The target was the D-alanyl carrier protein from Bacillota: MREKILDILCQVCGSEEIRENPDVELYETGLLDSFGTVQLLVAIEEELHMAIPISEIDREMWATPHKIIKFIEERR

The starting nanobody, numbered sequentially rather than by an antibody scheme, was: QVQLVETGGGLVQAGGSLRLSCAASGNFESIDIQGWYRQAPGKQRELVAAIDSDDGTRYADSVQGRFTISRDNAKNAVYLQMNSLTPEDTAVYFCNAFDDDSAEGRFLELYWGQGTQVTVSS

Structure prediction before any mutation:
Amino acid sequence: MREKILDILCQVCGSEEIRENPDVELYETGLLDSFGTVQLLVAIEEELHMAIPISEIDREMWATPHKIIKFIEERR
Amino acid sequence: QVQLVETGGGLVQAGGSLRLSCAASGNFESIDIQGWYRQAPGKQRELVAAIDSDDGTRYADSVQGRFTISRDNAKNAVYLQMNSLTPEDTAVYFCNAFDDDSAEGRFLELYWGQGTQVTVSS
């Protein structure tokens, strides 16, 4: 689960550093933008076979790899 | 609610071209990203092309240089021009639209169309 989410994040953001720094600020550093956000949402739904409640998300809840993993695991 | 309807799919020979249209209706005023995804039988849905509100674009590597995404704000429509088609482009093509509130830092919704079939024969 966690490893799949990290794989998706590395692909979408184009950076393997994410695996070693799960507290990196994705939007503030520019690793993730609106294009990447949509790609991430779609990839998580397809690879994890789950519906993401998009309206429950603000950017603070998705600001780091750790927070994204926590969000997904709490709703599994 | 926002509704997206794809048109323009069909059967075409390899090397041919098609143009897909995605018409949007409903209450959608702050769409940030619009795009096209495709799904071949037995495969996951994958990105084809996307466009943002500033006309910035992104393309999958497999379609770069062959496909062009564009938008007509007056018609609330997004287009995908597909040239130099190959059988590997055969899939159901879905348009989507991402509604978010950048000023408030909130996601709102990701809307999808029903899909249009594109079949490329050799």
């Amino acid at each position: 689960m966690r490893e799949k989410i990290l794989d998706i994040l590395c692909q979408v953001c184009g950076s393997e550093e994410i695996r070693e720094n799960p507290d990196v600020e994705l939007y503030e550093t520019g690793l993730l933008d609106s294009f990447g956000t949509v790609q991430l949402l779609v990839a998580i739904e397809e690879e994890l076979h789950m519906a993401i409640p998009i309206s429950e998300i603000d950017r603070e809840m998705w600001a780091t790899p750790h927070k994204i993993i926590k969000f997904i695991e709490e709703r599994r | 609610q926002v509704q997206l309807v794809e048109t323009g799919g069909g059967l075409v020979q390899a090397g041919g071209s098609l143009r897909l249209s995605c018409a949007a209706s409903g209450n959608f005023e702050s769409i940030d990203i619009q795009g096209w995804y495709r799904q071949a039988p037995g495969k996951q849905r994958e990105l084809v092309a996307a466009i943002d509100s500033d006309d910035g674009t992104r393309y999958a590597d497999s379609v770069q240089g062959r496909f062009t995404i564009s938008r007509d704000n007056a018609k609330n429509a997004v287009y995908l021009q597909m040239n130099s088609l190959t059988p590997e482009d055969t899939a159901v093509y879905f348009c989507n639209a991402f509604d978010d509130d950048s000023a408030e830092g909130r996601f709102l919704e990701l809307y999808w169309g029903q899909g249009t079939q594109v079949t490329v024969s050799s």

All structures and outcomes here were computed predictions, and none was tested by experiment.

G105T+F107A+E109L, all in CDR3, was far inferior to the starting design by the score. Phe107 had rested against the target's Thr37, Ile54, Ile57 and Trp62 and formed a backbone hydrogen bond with Ile57, whereas alanine only grazed Ile54. Thr105 lost glycine's backbone bond to the target's Arg59. New contacts, from Leu109 to the target's Ser55 and from Leu110 to its Leu41, apparently could not compensate.

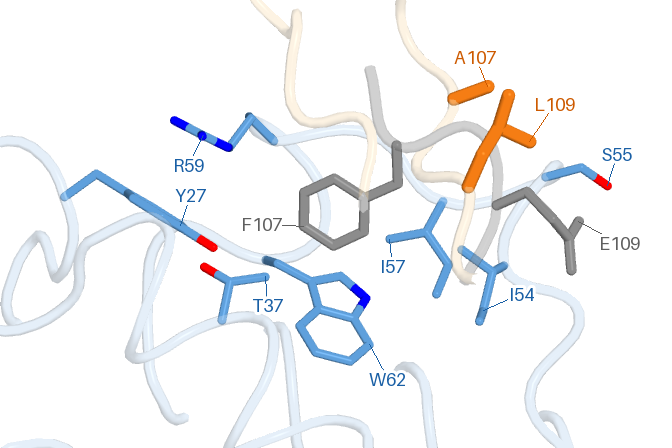
F107A and E109L near the target's Ile54, Ser55, Ile57 and Trp62, with old side chains gray, new ones orange and target residues blue. In every panel, a dashed line is a polar contact in that particular model; only those that persist from model to model count as bonds in the text.

I33L+G56L+F98N proved inferior by the score. In CDR1, Leu33 kept isoleucine's contacts with the target's Ser34, Phe35 and Val38, and in CDR2, Leu56 settled against that same Phe35. However, the small, polar Asn98 in CDR3 gave up phenylalanine's packing on the target's Thr37, Val38 and Leu41, plausibly the main cost. Phe107 also lost its backbone bond and its contact with the target's Trp62.

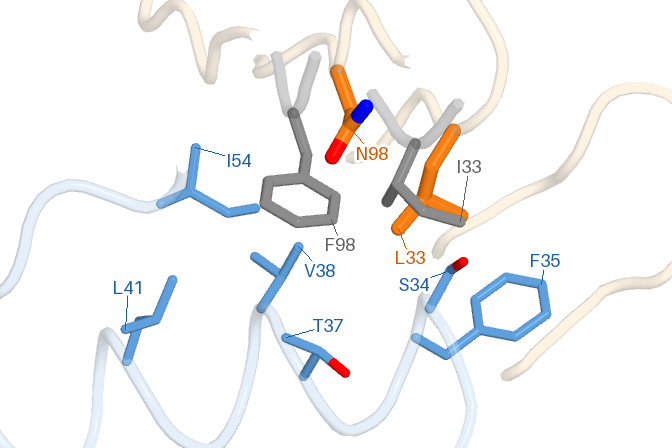
I33L and F98N with the target's Phe35, Thr37, Val38 and Leu41.

The candidate F98E+R106I+F107V scored as far inferior. No reliable binding pose emerged. Arg106 had only skirted the target, so replacing both CDR3 phenylalanines, one with a charged residue, seemed the likelier cause.

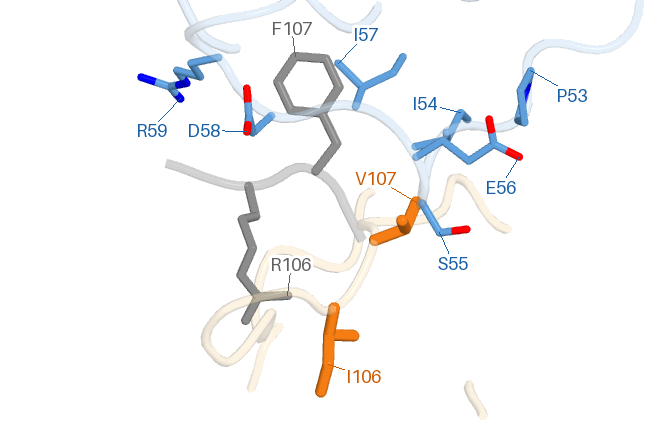
F107V and R106I, laid onto the earlier design's pose, beside the target's Ile54, Ile57 and Asp58.

With F98Y+R106G+L110E, the score was far inferior. The complex could not be modelled with confidence. Leu110 had lain at the edge of the target's Val38, Val42 and Ile54, so a charge there, like a hydroxyl at position 98, may have suited the greasy surface poorly.

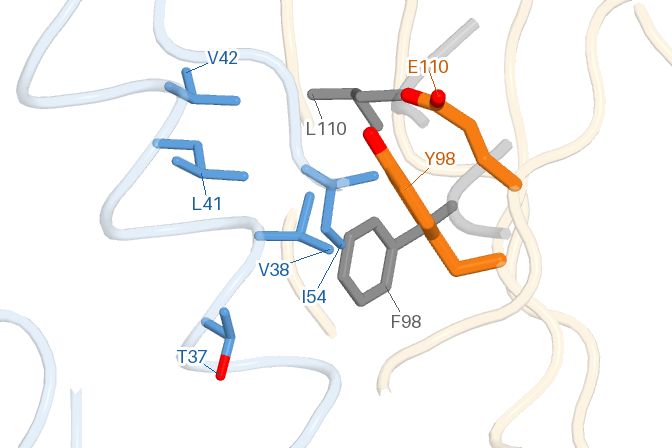
F98Y and L110E near the target's Thr37, Val38, Leu41, Val42 and Ile54.

E109A was superior by the score and became the current lead. Both glutamate and alanine merely brushed the target's Ile54, so contacts did not explain the gain. Removing a negative charge near a hydrophobic patch on an acidic protein may have helped.

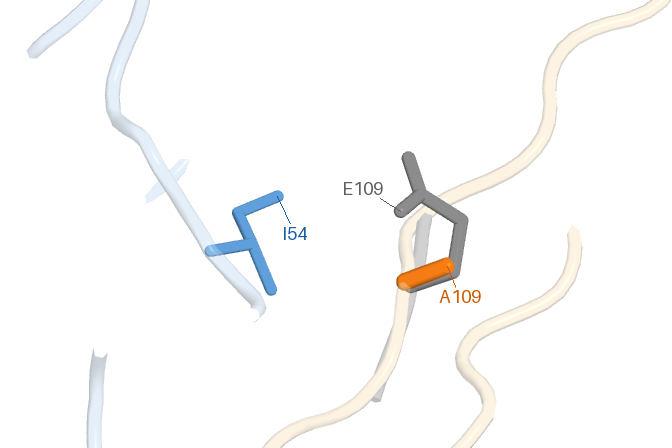
E109A beside the target's Ile54.

F28T+G56N+D100E scored as superior and took over as the current lead. In CDR3, Glu100 kept aspartate's salt bridge to the target's Arg59 and added a hydrogen bond to its Ser34, perhaps through longer reach. Asn56 packed against the target's Phe35, which glycine had scarcely met, while CDR1 position 28 had no stable contact before or after. No substitution could be credited individually.

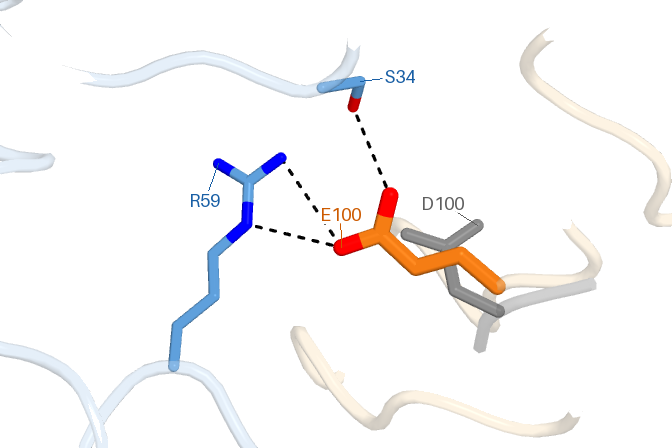
D100E with the target's Ser34 and Arg59.

By the score, D32E+D52S+G105S was far inferior to the current lead. Glu32 in CDR1 lost aspartate's hydrogen bond to the target's Ser34, although Ser52 in CDR2 stayed on its Phe35. Ser105, like threonine earlier, lacked the backbone bond to the target's Arg59, hinting that this loop needed glycine's flexibility. Phe107 also slipped off the target's Thr37 and Ile54.

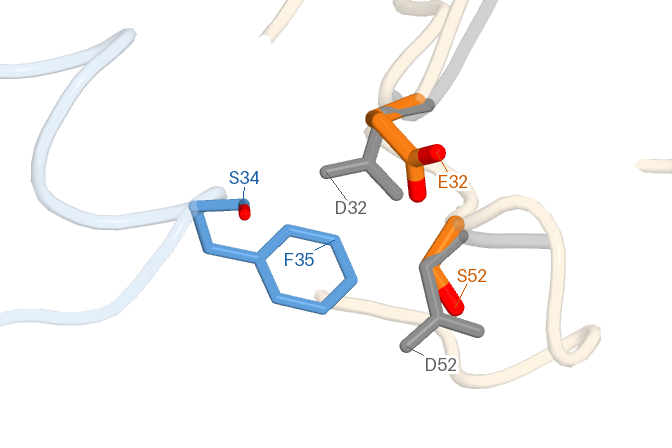
D52S and D32E beside the target's Ser34 and Phe35.

I33V left the score about level and was not kept. The shorter valine still reached the target's Ser34, Phe35 and Val38. Nearby, Leu110 gained packing on the target's Val38 while Phe98 lost its Leu41 contact.

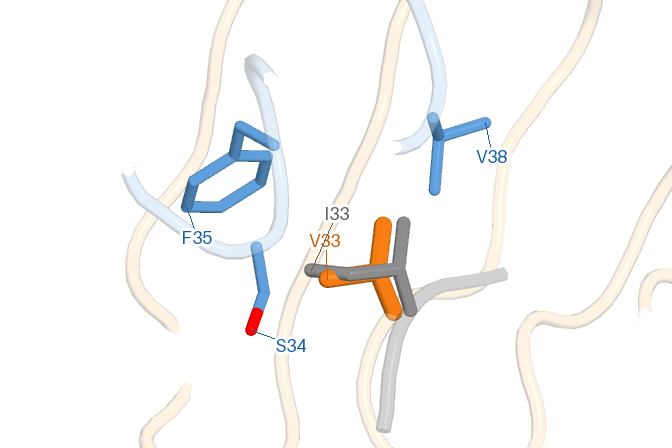
I33V against the target's Ser34, Phe35 and Val38.

N56P was comparable by the score, and the current lead stood. Proline lay against the target's Phe35 as asparagine had, suggesting that this contact did not require an amide.

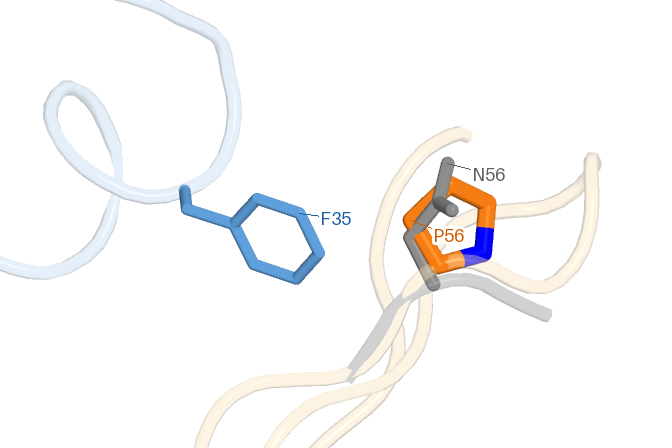
N56P next to the target's Phe35.

The single substitution F107Y scored as far inferior. Tyrosine packed on the target's Ile57 and Asp58 but lost Thr37, Ile54, Trp62 and the backbone bond to Ile57. The largely hydrophobic site probably had neither room nor a partner for the hydroxyl. Made alone, this change showed how much the model depended on Phe107.

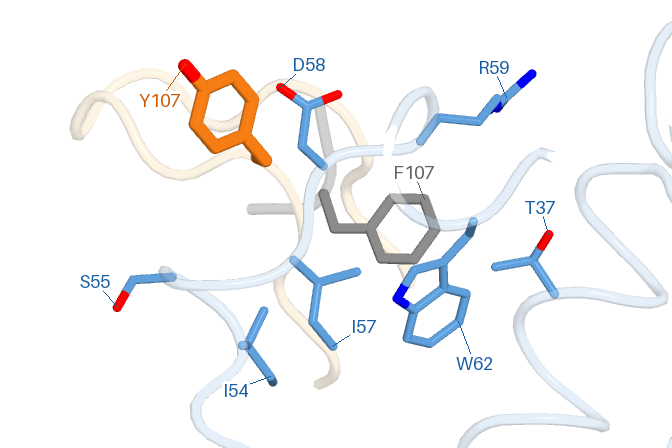
F107Y among the target's Thr37, Ile54, Ile57, Asp58 and Trp62.

D32A+I33F+F107M came out far inferior by the score. Ala32 could not hydrogen-bond to the target's Ser34, while the bulkier Phe33 kept isoleucine's partners. Met107 reached the target's Thr37, Ile54, Ile57 and Asp58 but missed Trp62 and the backbone bond, suggesting that a flexible hydrophobic chain was a poor substitute for the ring. The binder's Arg45 and Asn56 also lost contacts.

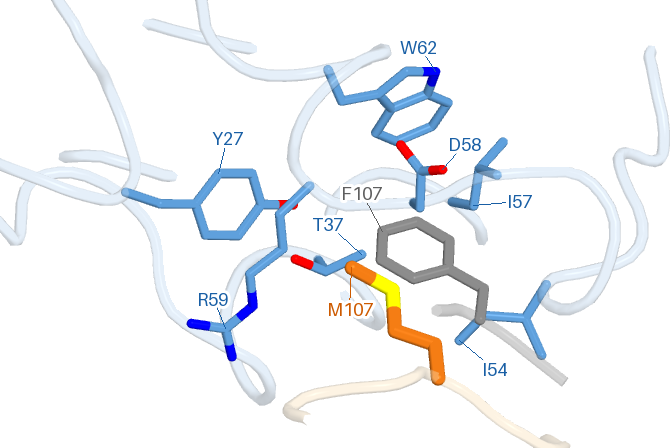
F107M with the target's Thr37, Ile54, Ile57, Asp58 and Trp62.

For L108V, the score was essentially unchanged, so leucine stayed. Either side chain at this CDR3 position made only glancing contact with the target's Ile54 and Ser55.

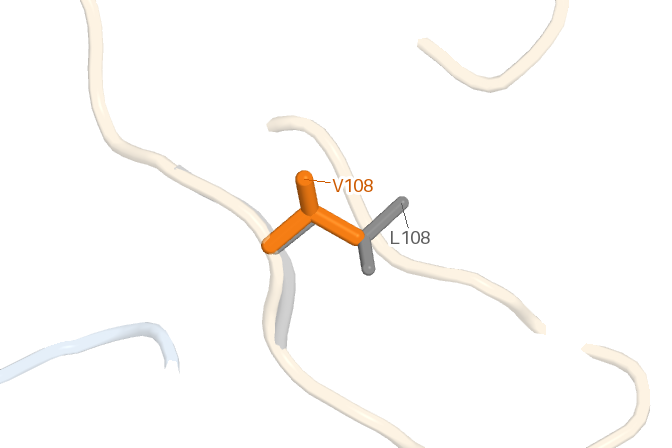
L108V, with no target residue close enough to be drawn.

I33V+T57K+S102L was superior by the score and replaced the current lead. Val33 retained the target's Ser34, Phe35 and Val38, and Lys57 in CDR2 only skimmed Phe35, as threonine had. In CDR3, Leu102 lightly touched the target's Ser34 and Arg59, where serine had made no lasting contact. Since I33V alone had been neutral, the other substitutions probably contributed, though these faint contacts did not show how.

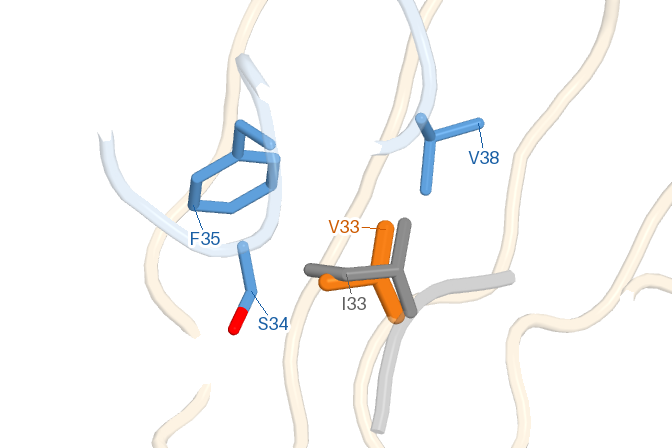
I33V beside the target's Ser34, Phe35 and Val38.

The score placed V33L+N96R+L108A as far inferior. No trustworthy pose was found. Leucine had preserved the position 33 contacts earlier, but the large, charged Arg96 replaced a CDR3 asparagine close to the target's Val38. That made it a plausible culprit, although Ala108 could also have contributed.

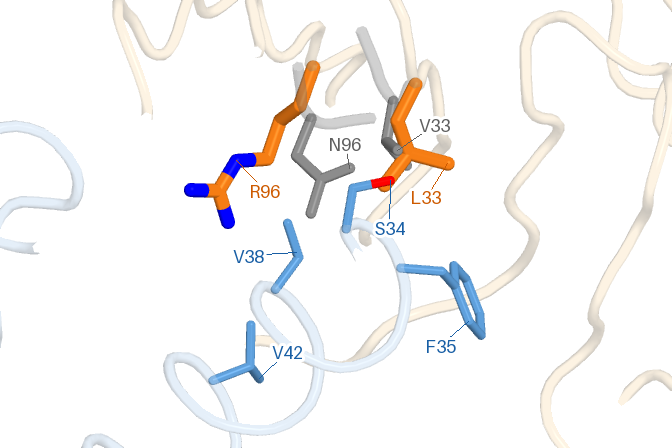
V33L and N96R near the target's Ser34, Phe35, Val38 and Val42.

D55G, in CDR2, scored on a par with the current lead and was set aside. Neither residue engaged the target consistently, and an added contact between Phe107 and the target's Asp58 brought no evident benefit.

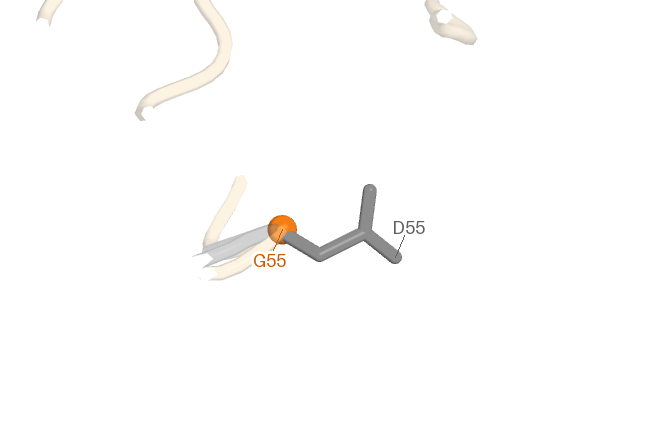
D55G, with no target residue near enough to be shown.

A50G+I51R+D52L, all in CDR2, was far inferior by the score. Gly50 lost most of alanine's contact with the target's Phe35, while Leu52 still packed on that ring and position 51 remained marginal. Asp32 lost its bond to the target's Ser34, Val33 left the target's Val38, and framework Tyr37 moved from the target's Val42 to Gln39. Together these shifts suggested that the nanobody had been reseated.

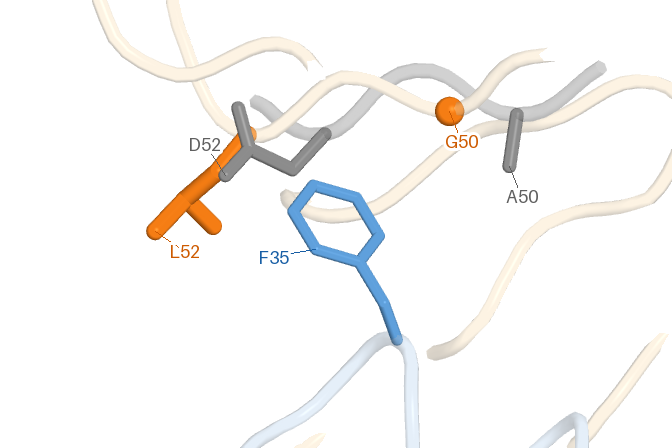
D52L and A50G around the target's Phe35.

L108S gave an inferior score. Serine grazed the target's Ile54 and Ser55 just as leucine had, so those contacts offered no explanation. Because valine had been tolerated, a hydrophobic side chain here may have supported the shape of CDR3.

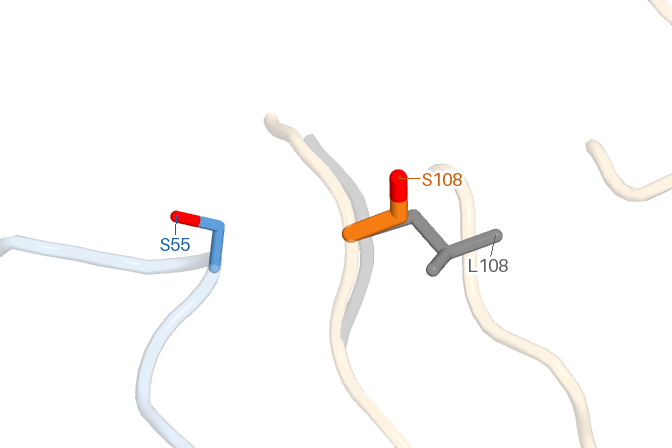
L108S near the target's Ser55.

S53R, in CDR2, made no appreciable difference to the score and was not adopted. Neither serine nor arginine held a contact with the target, so the added charge apparently found no partner.

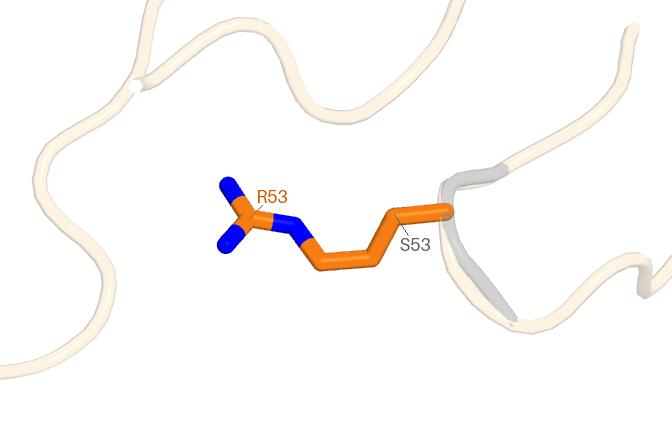
S53R, with no target residue close enough to appear.

The best design carried F28T+I33V+G56N+T57K+D100E+S102L+E109A. It was far superior to the start by the score, and its interface was predicted with confidence.

Its sequence was: QVQLVETGGGLVQAGGSLRLSCAASGNTESIDVQGWYRQAPGKQRELVAAIDSDDNKRYADSVQGRFTISRDNAKNAVYLQMNSLTPEDTAVYFCNAFDEDLAEGRFLALYWGQGTQVTVSS

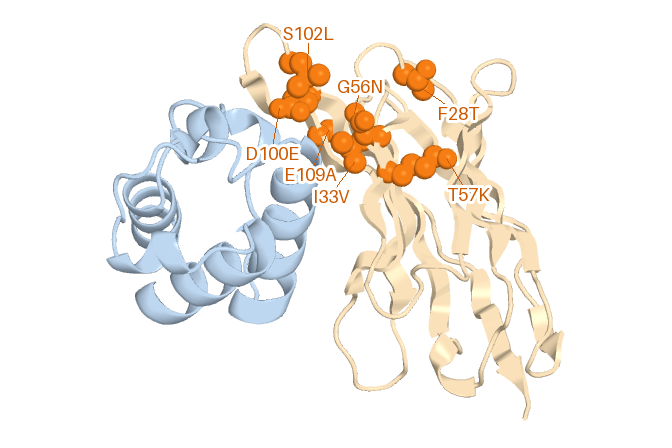
The final complex, with the target pale blue, the binder pale orange and side chains that differ from the start as orange spheres.

The predictions favored a binder that covered the target's hydrophobic face with two CDR3 phenylalanines: Phe107 against Thr37, Ile54, Ile57 and Trp62, and Phe98 against Thr37, Val38 and Leu41. The evidence was firmest at 107, since 98 was only changed in combinations. Isoleucine or valine suited binder position 33, and Ala50, Asp52, Asn56 and Arg58 surrounded the target's Phe35. In the framework, which was never varied, Tyr37 and Trp112 covered the target's Val42, Leu47 met its Gln39, and Gln44 and Arg45 met its Glu46.

Around this core, the favored polar contacts ran from the binder's Asp32 and Glu100 to the target's Ser34, from Glu100 to the target's Arg59, and from Arg58 to the target's Asp33. Gly105 and Phe107 added backbone bonds to the target's Arg59 and Ile57. Alanine was preferred to glutamate at binder position 109, and leucine or valine to serine at 108, while the single changes at 53, 55 and 56 mattered little. The predictions argued against replacing Phe107, even with tyrosine, and, less conclusively, against replacing Asp32, Phe98 or Gly105, remodelling positions 50 to 52 together, or placing charges at 96 or 110 beside the target's hydrophobic surface.